Biochemist: The target is a putative acyl-CoA N-acyltransferase from Gammaproteobacteria: MQVSLKPMNEEKFREYLNLAIPTYTKNNIESGRWDENGSLEKSKKEYDHLLPEGLESKNNYLFNVIEHNNNNNVGYIWVKVDSKSAFIYDIGIFEDYRRKGYAKSALNLIEGVVAKLGVTSIGLHVFHQNSGAQDLYNNLGYQVVSHNMCKVIST

The starting nanobody, numbered sequentially, is: QVQLQESGGGLVQAGGSLRLSCAASGSISSFSSVDWDRQAPGKQRELVATIYSSGGTIYADSVKGRFTISRDNAKNTVYLQMNSLKPEDTAVYYCNAVRLYSLNNPIDYWGQGTQVTVSS

Predicted complex (target, then binder):
């Protein structure tokens, strides 16, 4: 599989937000972190906080994943850089293009991108329940640095 | 390991004011946001106000114009100024600090809560 990372333009950024904001809202409601009232407004304000100048926001790099056979936009990746560390804030492959190795390729390419910025480590966070993503990251050389654990003790 | 401690609750007459404090054991500038939530007996916990690290704020409709959230980074403390209190504001008030490593993995830290009782 051969892909490249192309910086989002304003049109692609608008398309990304139209997808990402409702998805982020839904995930926070379903996880029980937010109630339904006012949650879309809260999600929009969180994106305004995270990207105060949109695509021009300092230390935030947003790319489309472009596959070379047909030049299709197959996904996106957003990385934030803080000094010598980078974190993958969001990564996704559009449903019709999944299970073709595009996510693996994008993750390999982003390492080169952030290395040119002086980054020496790249991190991410994955839910324990997402064993497929954990396997992917392990195969790419990511190592677990911590666990966040809880125990229900009531009732 | 972050610990949050609420204080400033108590009994107050309707129309009165209280100021709640949420003191953090670490730097509050490392959190993407701090929320105040409340839970009345027999009811679900609800959002009252949010302050983001950028200074932006959100308020529930029921408290707009009466409550003000603010922070003091030097004291690692977030405040909730509650004015024109009503009996329906009676609840346990919790602070919730959020560290956002990625959009899919927020980490929540909760205080133990402080009781606010508004008498008619």
């Amino acid at each position: 599989m051969q892909v490249s990372l192309k910086p989002m333009n304003e049109e692609k950024f608008r398309e990304y937000l139209n997808l990402a904001i409702p998805t982020y809202t839904k995930n926070n409601i379903e996880s029980g972190r937010w109630d339904e009232n006012g949650s879309l407004e809260k999600s929009k304000k969180e994106y305004d906080h995270l990207l105060p100048e949109g695509l021009e926001s300092k230390n935030n790099y947003l790319f489309n994943v472009i596959e070379h056979n047909n030049n299709n936009n197959v996904g996106y990746i957003w990385v934030k850089v803080d000094s010598k560390s980078a974190f993958i804030y969001d990564i996704g492959i559009f449903e019709d293009y999944r299970r073709k190795g595009y996510a693996k390729s994008a993750l390999n390419l982003i390492e080169g991108v952030v290395a040119k910025l002086g980054v020496t480590s790249i991190g991410l966070h994955v839910f324990h329940q997402n064993s497929g993503a954990q396997d992917l990251y392990n195969n790419l050389g990511y190592q677990v640095v911590s666990h966040n654990m809880c125990k229900v003790i009531s009732t | 390991q972050v610990q949050l401690q609420e204080s400033g609750g108590g009994l107050v007459q309707a129309g009165g004011s209280l100021r709640l404090s949420c003191a953090a054991s670490g730097s509050i500038s490392s959190f993407s946001s701090v929320d105040w939530d409340r839970q009345a007996p027999g009811k679900q916990r609800e959002l009252v106000a949010t302050i983001y690290s950028s200074g932006g704020t959100i308020y529930a409709d029921s408290v707009k114009g009466r409550f003000t959230i603010s922070r003091d980074n030097a004291k690692n403390t977030v405040y909730l100024q509650m004015n024109s209190l009503k009996p329906e504001d009676t609840a346990v008030y919790y602070c919730n600090a959020v560290r956002l490593y990625s959009l899919n993995n927020p980490i929540d830290y909760w205080g133990q809560g402080t009781q606010v009782t508004v008498s008619s």

Structural biologist: Every structure and binding outcome here is computed, not measured.

Biochemist: True or false: changing the binder's Leu100 to Arg and Asp108 to Ser strengthens binding.

Structural biologist: False; predicted binding gets weaker. Both sit in CDR3, but neither this design nor the start docks convincingly, so contacts offer no explanation.

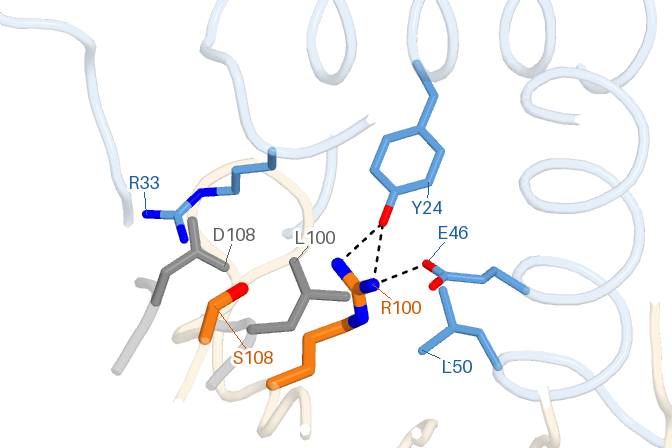
Leu100 to Arg and Asp108 to Ser near target Tyr24, Arg33, Glu46 and Leu50, with old side chains gray, new ones orange and target residues blue. The close-ups each come from a single predicted structure, whose polar contacts are dashed; some don't hold up in repeat predictions, and the text doesn't count them.

Biochemist: Suppose we change Leu103 to Pro, also in CDR3. What happens?

Structural biologist: Binding probably weakens. Proline restricts the backbone, but the binder's placement remains too uncertain to interpret.

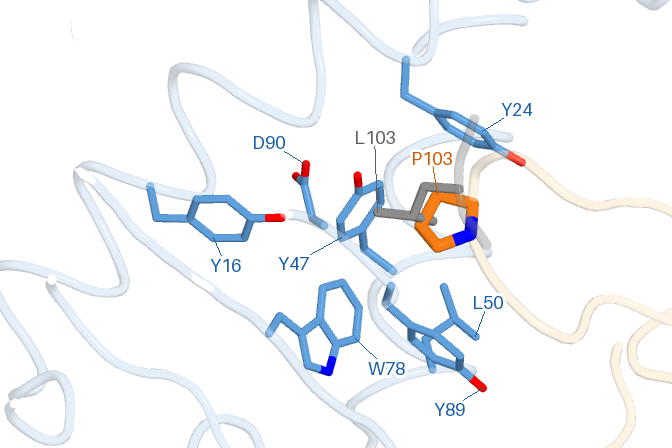
Leu103 to Pro near target Tyr24, Tyr47 and Trp78.

Biochemist: Is Asn105 to Leu likely to make the binder stickier?

Structural biologist: No, likely less sticky. This CDR3 substitution trades an amide for a hydrocarbon, again without a reliable pose. The start remains the running best.

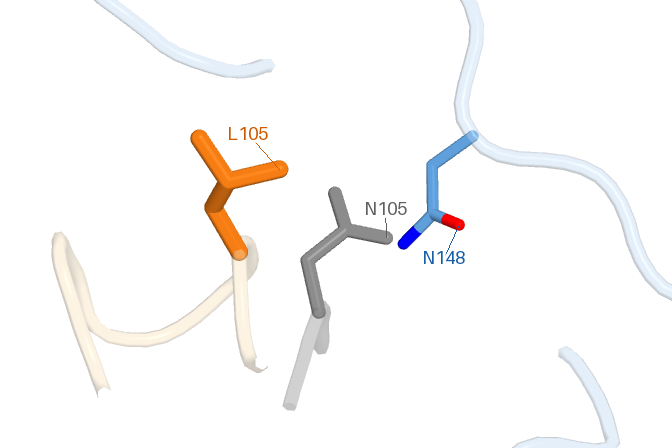
Asn105 to Leu near target Asn148, with the old binder laid onto the new pose.

Biochemist: Would Pro106 to Tyr hurt the interaction?

Structural biologist: No, it should help. A credible pose appears, with this CDR3 tyrosine against the target's loop residue Arg33. Aromatic rings pair well with arginine's flat, charged group, and removing proline may also free the backbone. This becomes the running best.

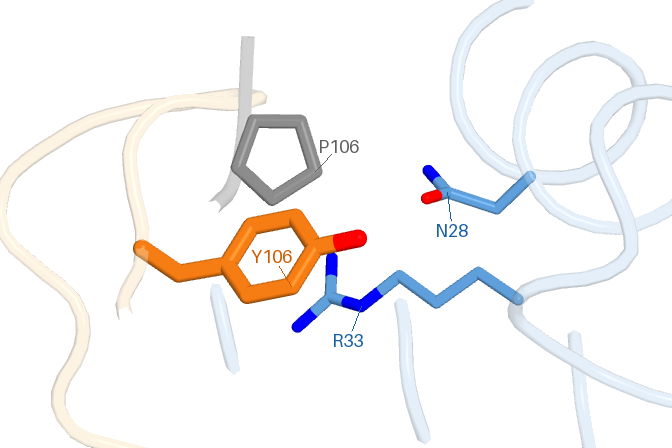
Pro106 to Tyr near target Asn28 and Arg33.

Biochemist: Do Tyr52 to Arg and Leu103 to Tyr make the association less stable?

Structural biologist: Yes, much less stable in the prediction, which loses its clear pose. In the running best, CDR2's Tyr52 lies against target Lys45, while Leu103 nestles among target Tyr24, Tyr47, Leu50, Trp78 and Asp90. Arginine might repel the lysine, or tyrosine might overfill the pocket.

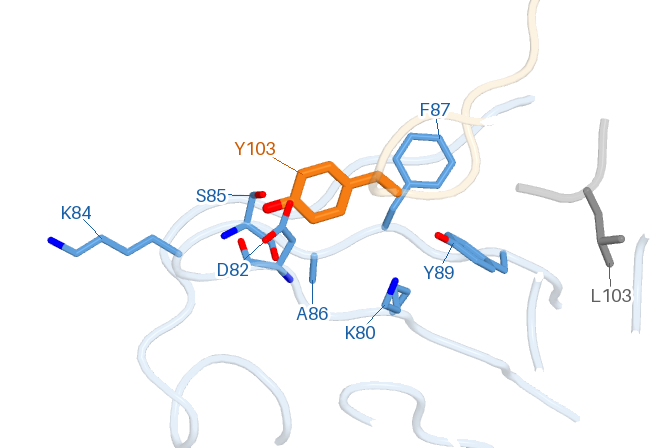
Leu103 to Tyr laid onto the earlier design's pose, near target Lys80, Phe87 and Tyr89.

Biochemist: True or false: Tyr101 to Phe with Leu103 to Pro strengthens binding.

Structural biologist: True, predicted binding improves greatly, and both carry forward. CDR3 position 101 keeps its backbone hydrogen bond to target Tyr89. Pro103 occupies leucine's pocket, exchanging contact with target Asp90 for Tyr89. Its compact ring plausibly suits those aromatic walls. Yet proline alone fared worse before Tyr106 was present, so context seems to matter, and neither substitution can claim sole credit.

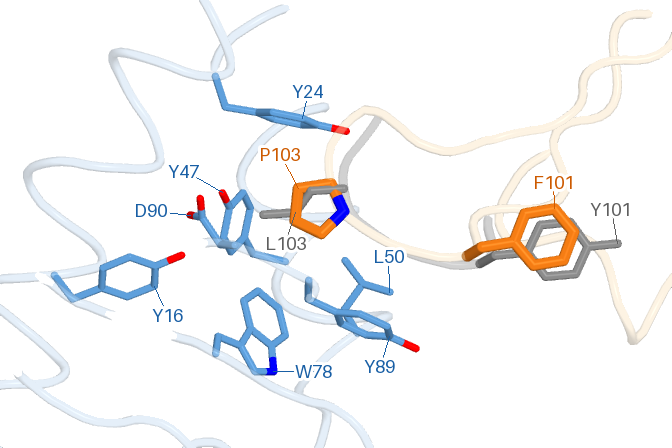
Leu103 to Pro and Tyr101 to Phe near target Tyr24, Tyr47, Trp78 and Tyr89.

Biochemist: What if we introduce Ser102 to Gly?

Structural biologist: Binding would probably weaken. This CDR3 serine rests against target Tyr89, whereas glycine only grazes Tyr89 and Leu50. The lost packing may matter in this setting, so serine stays.

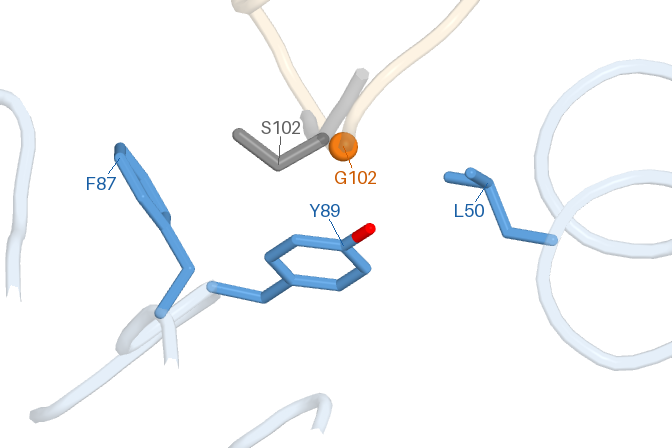
Ser102 to Gly near target Leu50, Phe87 and Tyr89.

Biochemist: Are Phe101 to Tyr and Tyr106 to Phe likely to make it stickier?

Structural biologist: No, likely far less sticky. Position 101 still bonds through its backbone to target Tyr89, and 106 still meets target Arg33. The binder's framework Leu47 loses a backbone hydrogen bond to target Asp35, but the local contacts don't reveal which hydroxyl change matters.

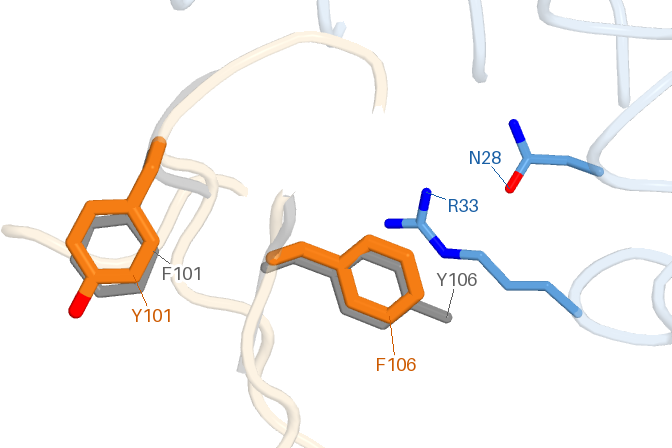
Phe101 to Tyr and Tyr106 to Phe, with target Asn28 and Arg33.

Biochemist: Is Val98 to Leu likely to hurt?

Structural biologist: Yes, it likely hurts a lot. The CDR3 valine skims target Arg33, and leucine skims Glu46 too. Binder Ser32 gains a hydrogen bond to target His49, and binder Ile58 gains packing on target Lys45, but the bond to target Asp35 again disappears. The longer side chain may shift how the binder sits.

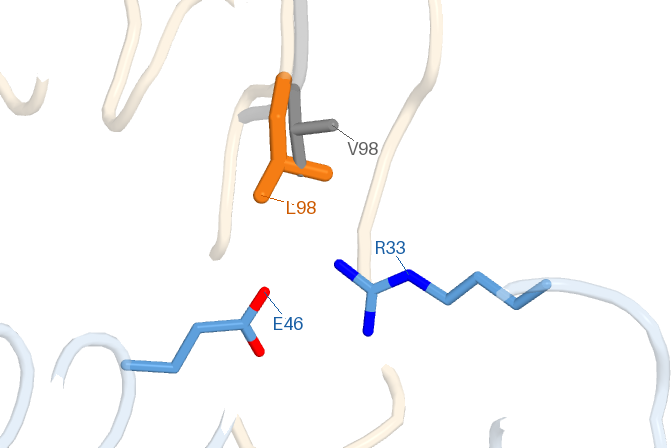
Val98 to Leu near target Arg33 and Glu46.

Biochemist: Do Asn105 to Ser and Tyr106 to Arg destabilize the association?

Structural biologist: Yes, the predicted association is far less stable, with no dependable pose. Asn105 lies against target His125, and Tyr106 against target Arg33. Serine offers less surface, while arginine would bring like charges together; either could contribute.

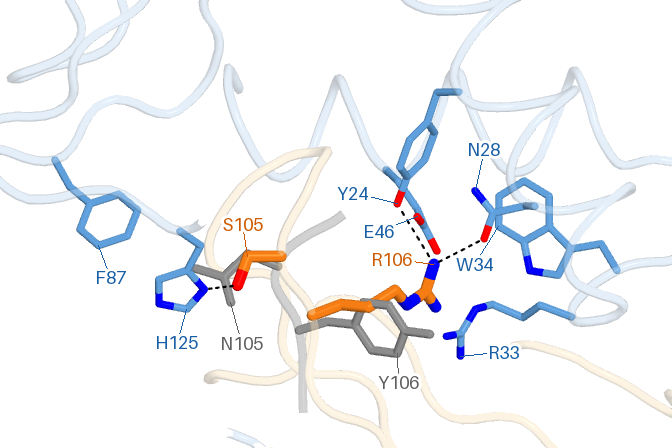
Tyr106 to Arg and Asn105 to Ser near target Arg33, Phe87 and His125.

Biochemist: True or false: Tyr52 to Phe with Leu100 to Tyr strengthens binding.

Structural biologist: False; predicted binding is much weaker, and docking becomes uncertain. In the running best, Tyr52 meets target Lys45, and Leu100 fits against the target's helical Glu46, His49 and Leu50. A ring at 100 may be too bulky, though the missing hydroxyl at 52 could also matter.

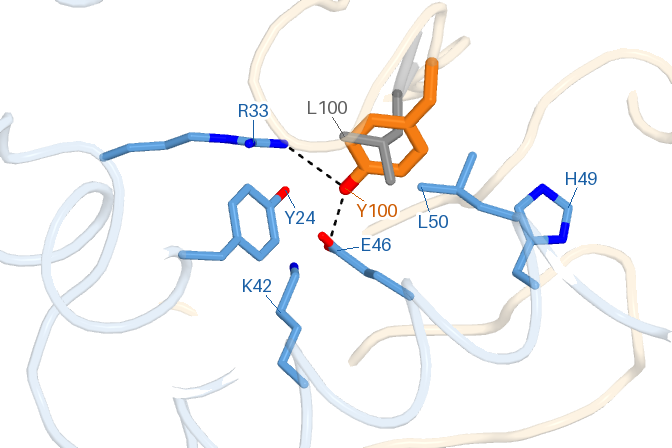
Leu100 to Tyr near target Glu46, His49 and Leu50.

Biochemist: Suppose we make Thr50 to Phe and Ser102 to Phe. What then?

Structural biologist: Binding would probably weaken sharply, and no convincing pose survives. CDR2's Thr50 just reaches target Lys42, and Ser102 rests on target Tyr89. One or both sites may lack room for a large ring.

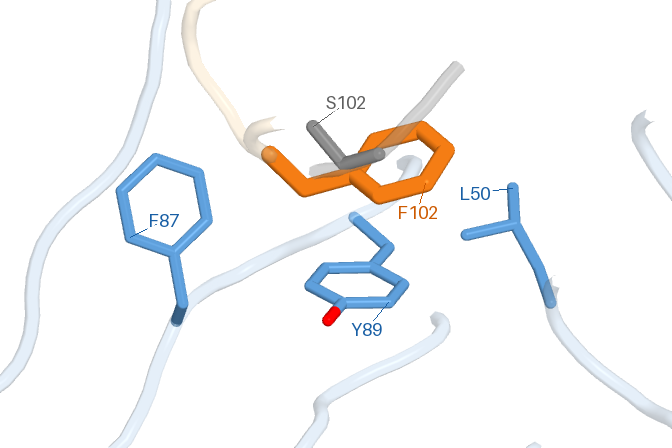
Ser102 to Phe laid onto the earlier design's pose, near target Leu50, Phe87 and Tyr89.

Biochemist: Is Asn105 to Phe likely to make the binder stickier?

Structural biologist: Yes, likely stickier, making it the running best. Like asparagine, phenylalanine contacts target His125, although binder Asn104 loses a backbone hydrogen bond to target Tyr24. A broad, flat ring may suit histidine better. Leucine didn't help here earlier, though that design had no settled pose.

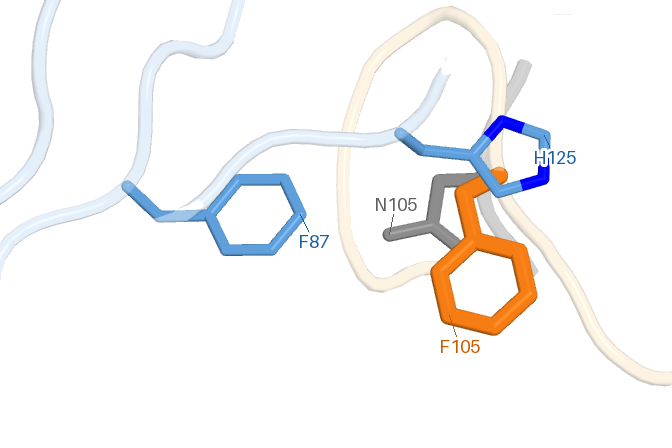
Asn105 to Phe near target Phe87 and His125.

Biochemist: Would Ile58 to Val with Ser102 to Gly hurt the interaction?

Structural biologist: No, the pair should help, and both are kept. CDR2 position 58 shifts from target Glu41 and Lys42 to Lys42 and Lys45. Gly102 again makes only glancing contact. Binder Phe101 loses its backbone bond to target Tyr89, and Pro103 leaves target Leu50. However, binder Thr50 now hydrogen-bonds to target Lys42, and Tyr52 packs against and hydrogen-bonds to target Glu46. Smaller side chains may let CDR2 settle better. Glycine alone fared worse earlier, and valine is untested alone, so the credit stays with the pair.

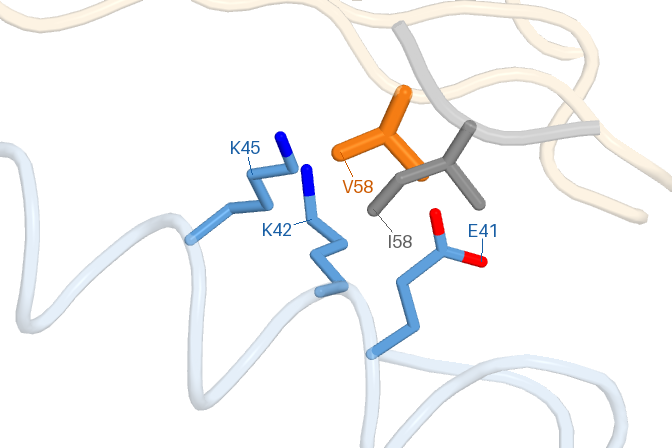
Ile58 to Val near target Glu41, Lys42 and Lys45.

Biochemist: Do Phe101 to Met and Pro103 to Leu make the association less stable?

Structural biologist: Yes, it is expected to be far less stable. Phe101 packs against target Phe87, which methionine merely brushes. Leu103 reaches target Leu50 but gives up proline's contacts with Trp78 and Tyr89. Despite some new contacts elsewhere, binder Tyr52 and Ser54 lose their hydrogen bonds to target Glu46 and His49, respectively. The two rings may hold CDR3 in a shape that also positions CDR2.

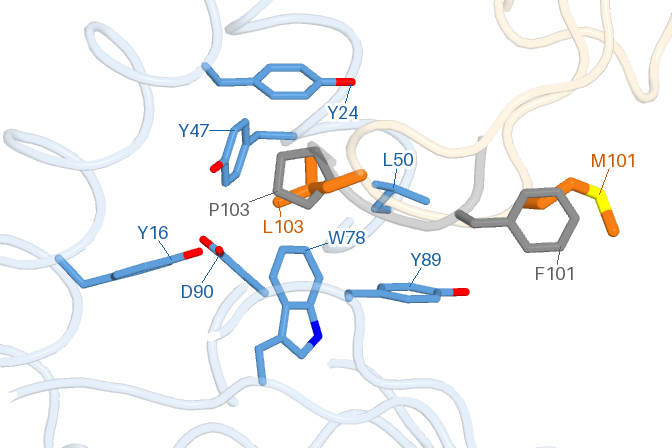
Pro103 to Leu and Phe101 to Met near target Tyr24, Tyr47, Trp78 and Tyr89.

Biochemist: True or false: Ser53 to Asn with Leu100 to Phe strengthens binding.

Structural biologist: False; predicted binding gets much weaker. CDR2 position 53 only grazes target His49 either way. Phe100 adds His49 to leucine's contacts with target Glu46 and Leu50, and binder Leu47 gains target Lys42, but Pro103 loses target Asp90. A ring at 100 may displace the loop, though neither aromatic there is tested alone.

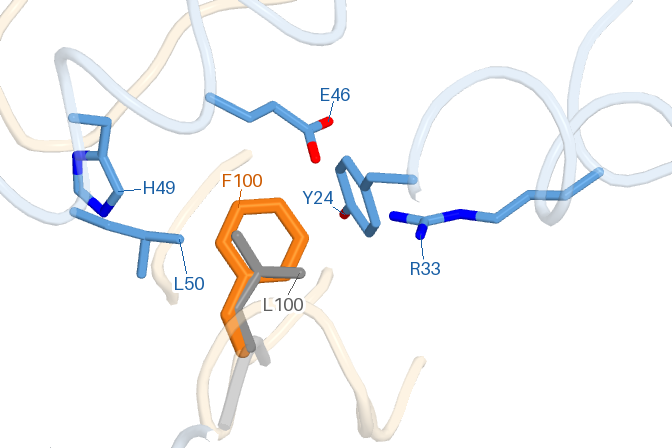
Leu100 to Phe near target Glu46, His49 and Leu50.

Biochemist: Which design is best overall?

Structural biologist: The one combining Ile58 to Val, Tyr101 to Phe, Ser102 to Gly, Leu103 to Pro, Asn105 to Phe and Pro106 to Tyr. It has a confidently modelled interface and is predicted to bind far better than the start: QVQLQESGGGLVQAGGSLRLSCAASGSISSFSSVDWDRQAPGKQRELVATIYSSGGTVYADSVKGRFTISRDNAKNTVYLQMNSLKPEDTAVYYCNAVRLFGPNFYIDYWGQGTQVTVSS

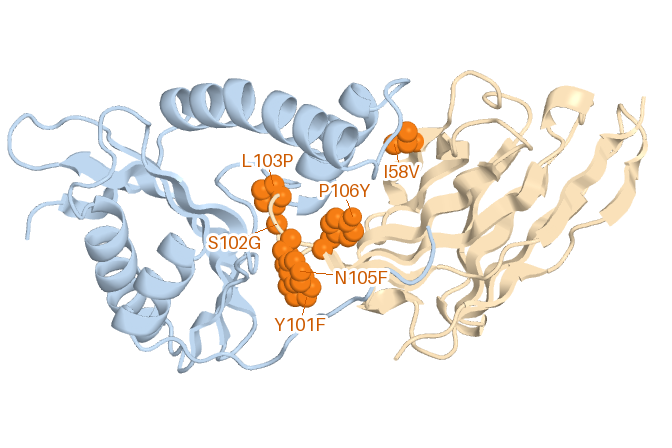
The final complex, with the target pale blue, the binder pale orange and side chains that differ from the start as orange spheres.

Biochemist: So what does this target want from a binder?

Structural biologist: The predictions favor a CDR3 with compact Pro103 among target Tyr24, Tyr47, Trp78 and Tyr89, and polar Asn104 hydrogen-bonding to target Asp90 and the Tyr89 backbone. Aromatics flank them: Phe101 on target Phe87, Phe105 on target Phe87 and His125, and Tyr106 on target Arg33. Aliphatic Leu100 covers target Glu46 and Leu50.

Along the target's helix, they favor hydroxyls at binder 50, 52 and 54, bonding to Lys42, Glu46 and His49, respectively, and Val58 when paired with Gly102. Binder Asp35 and Lys64 form salt bridges with target Lys42 and Glu41, while framework Arg45 and Leu47 hold the target loop from Gly32 to Asp35.

They disfavor lengthening Val98. Less certainly, because these substitutions come in pairs, they argue against aromatics at binder 50, 100, 102 or 103, arginine at 52 or 106, and removing the hydroxyl of Tyr52 or Tyr106.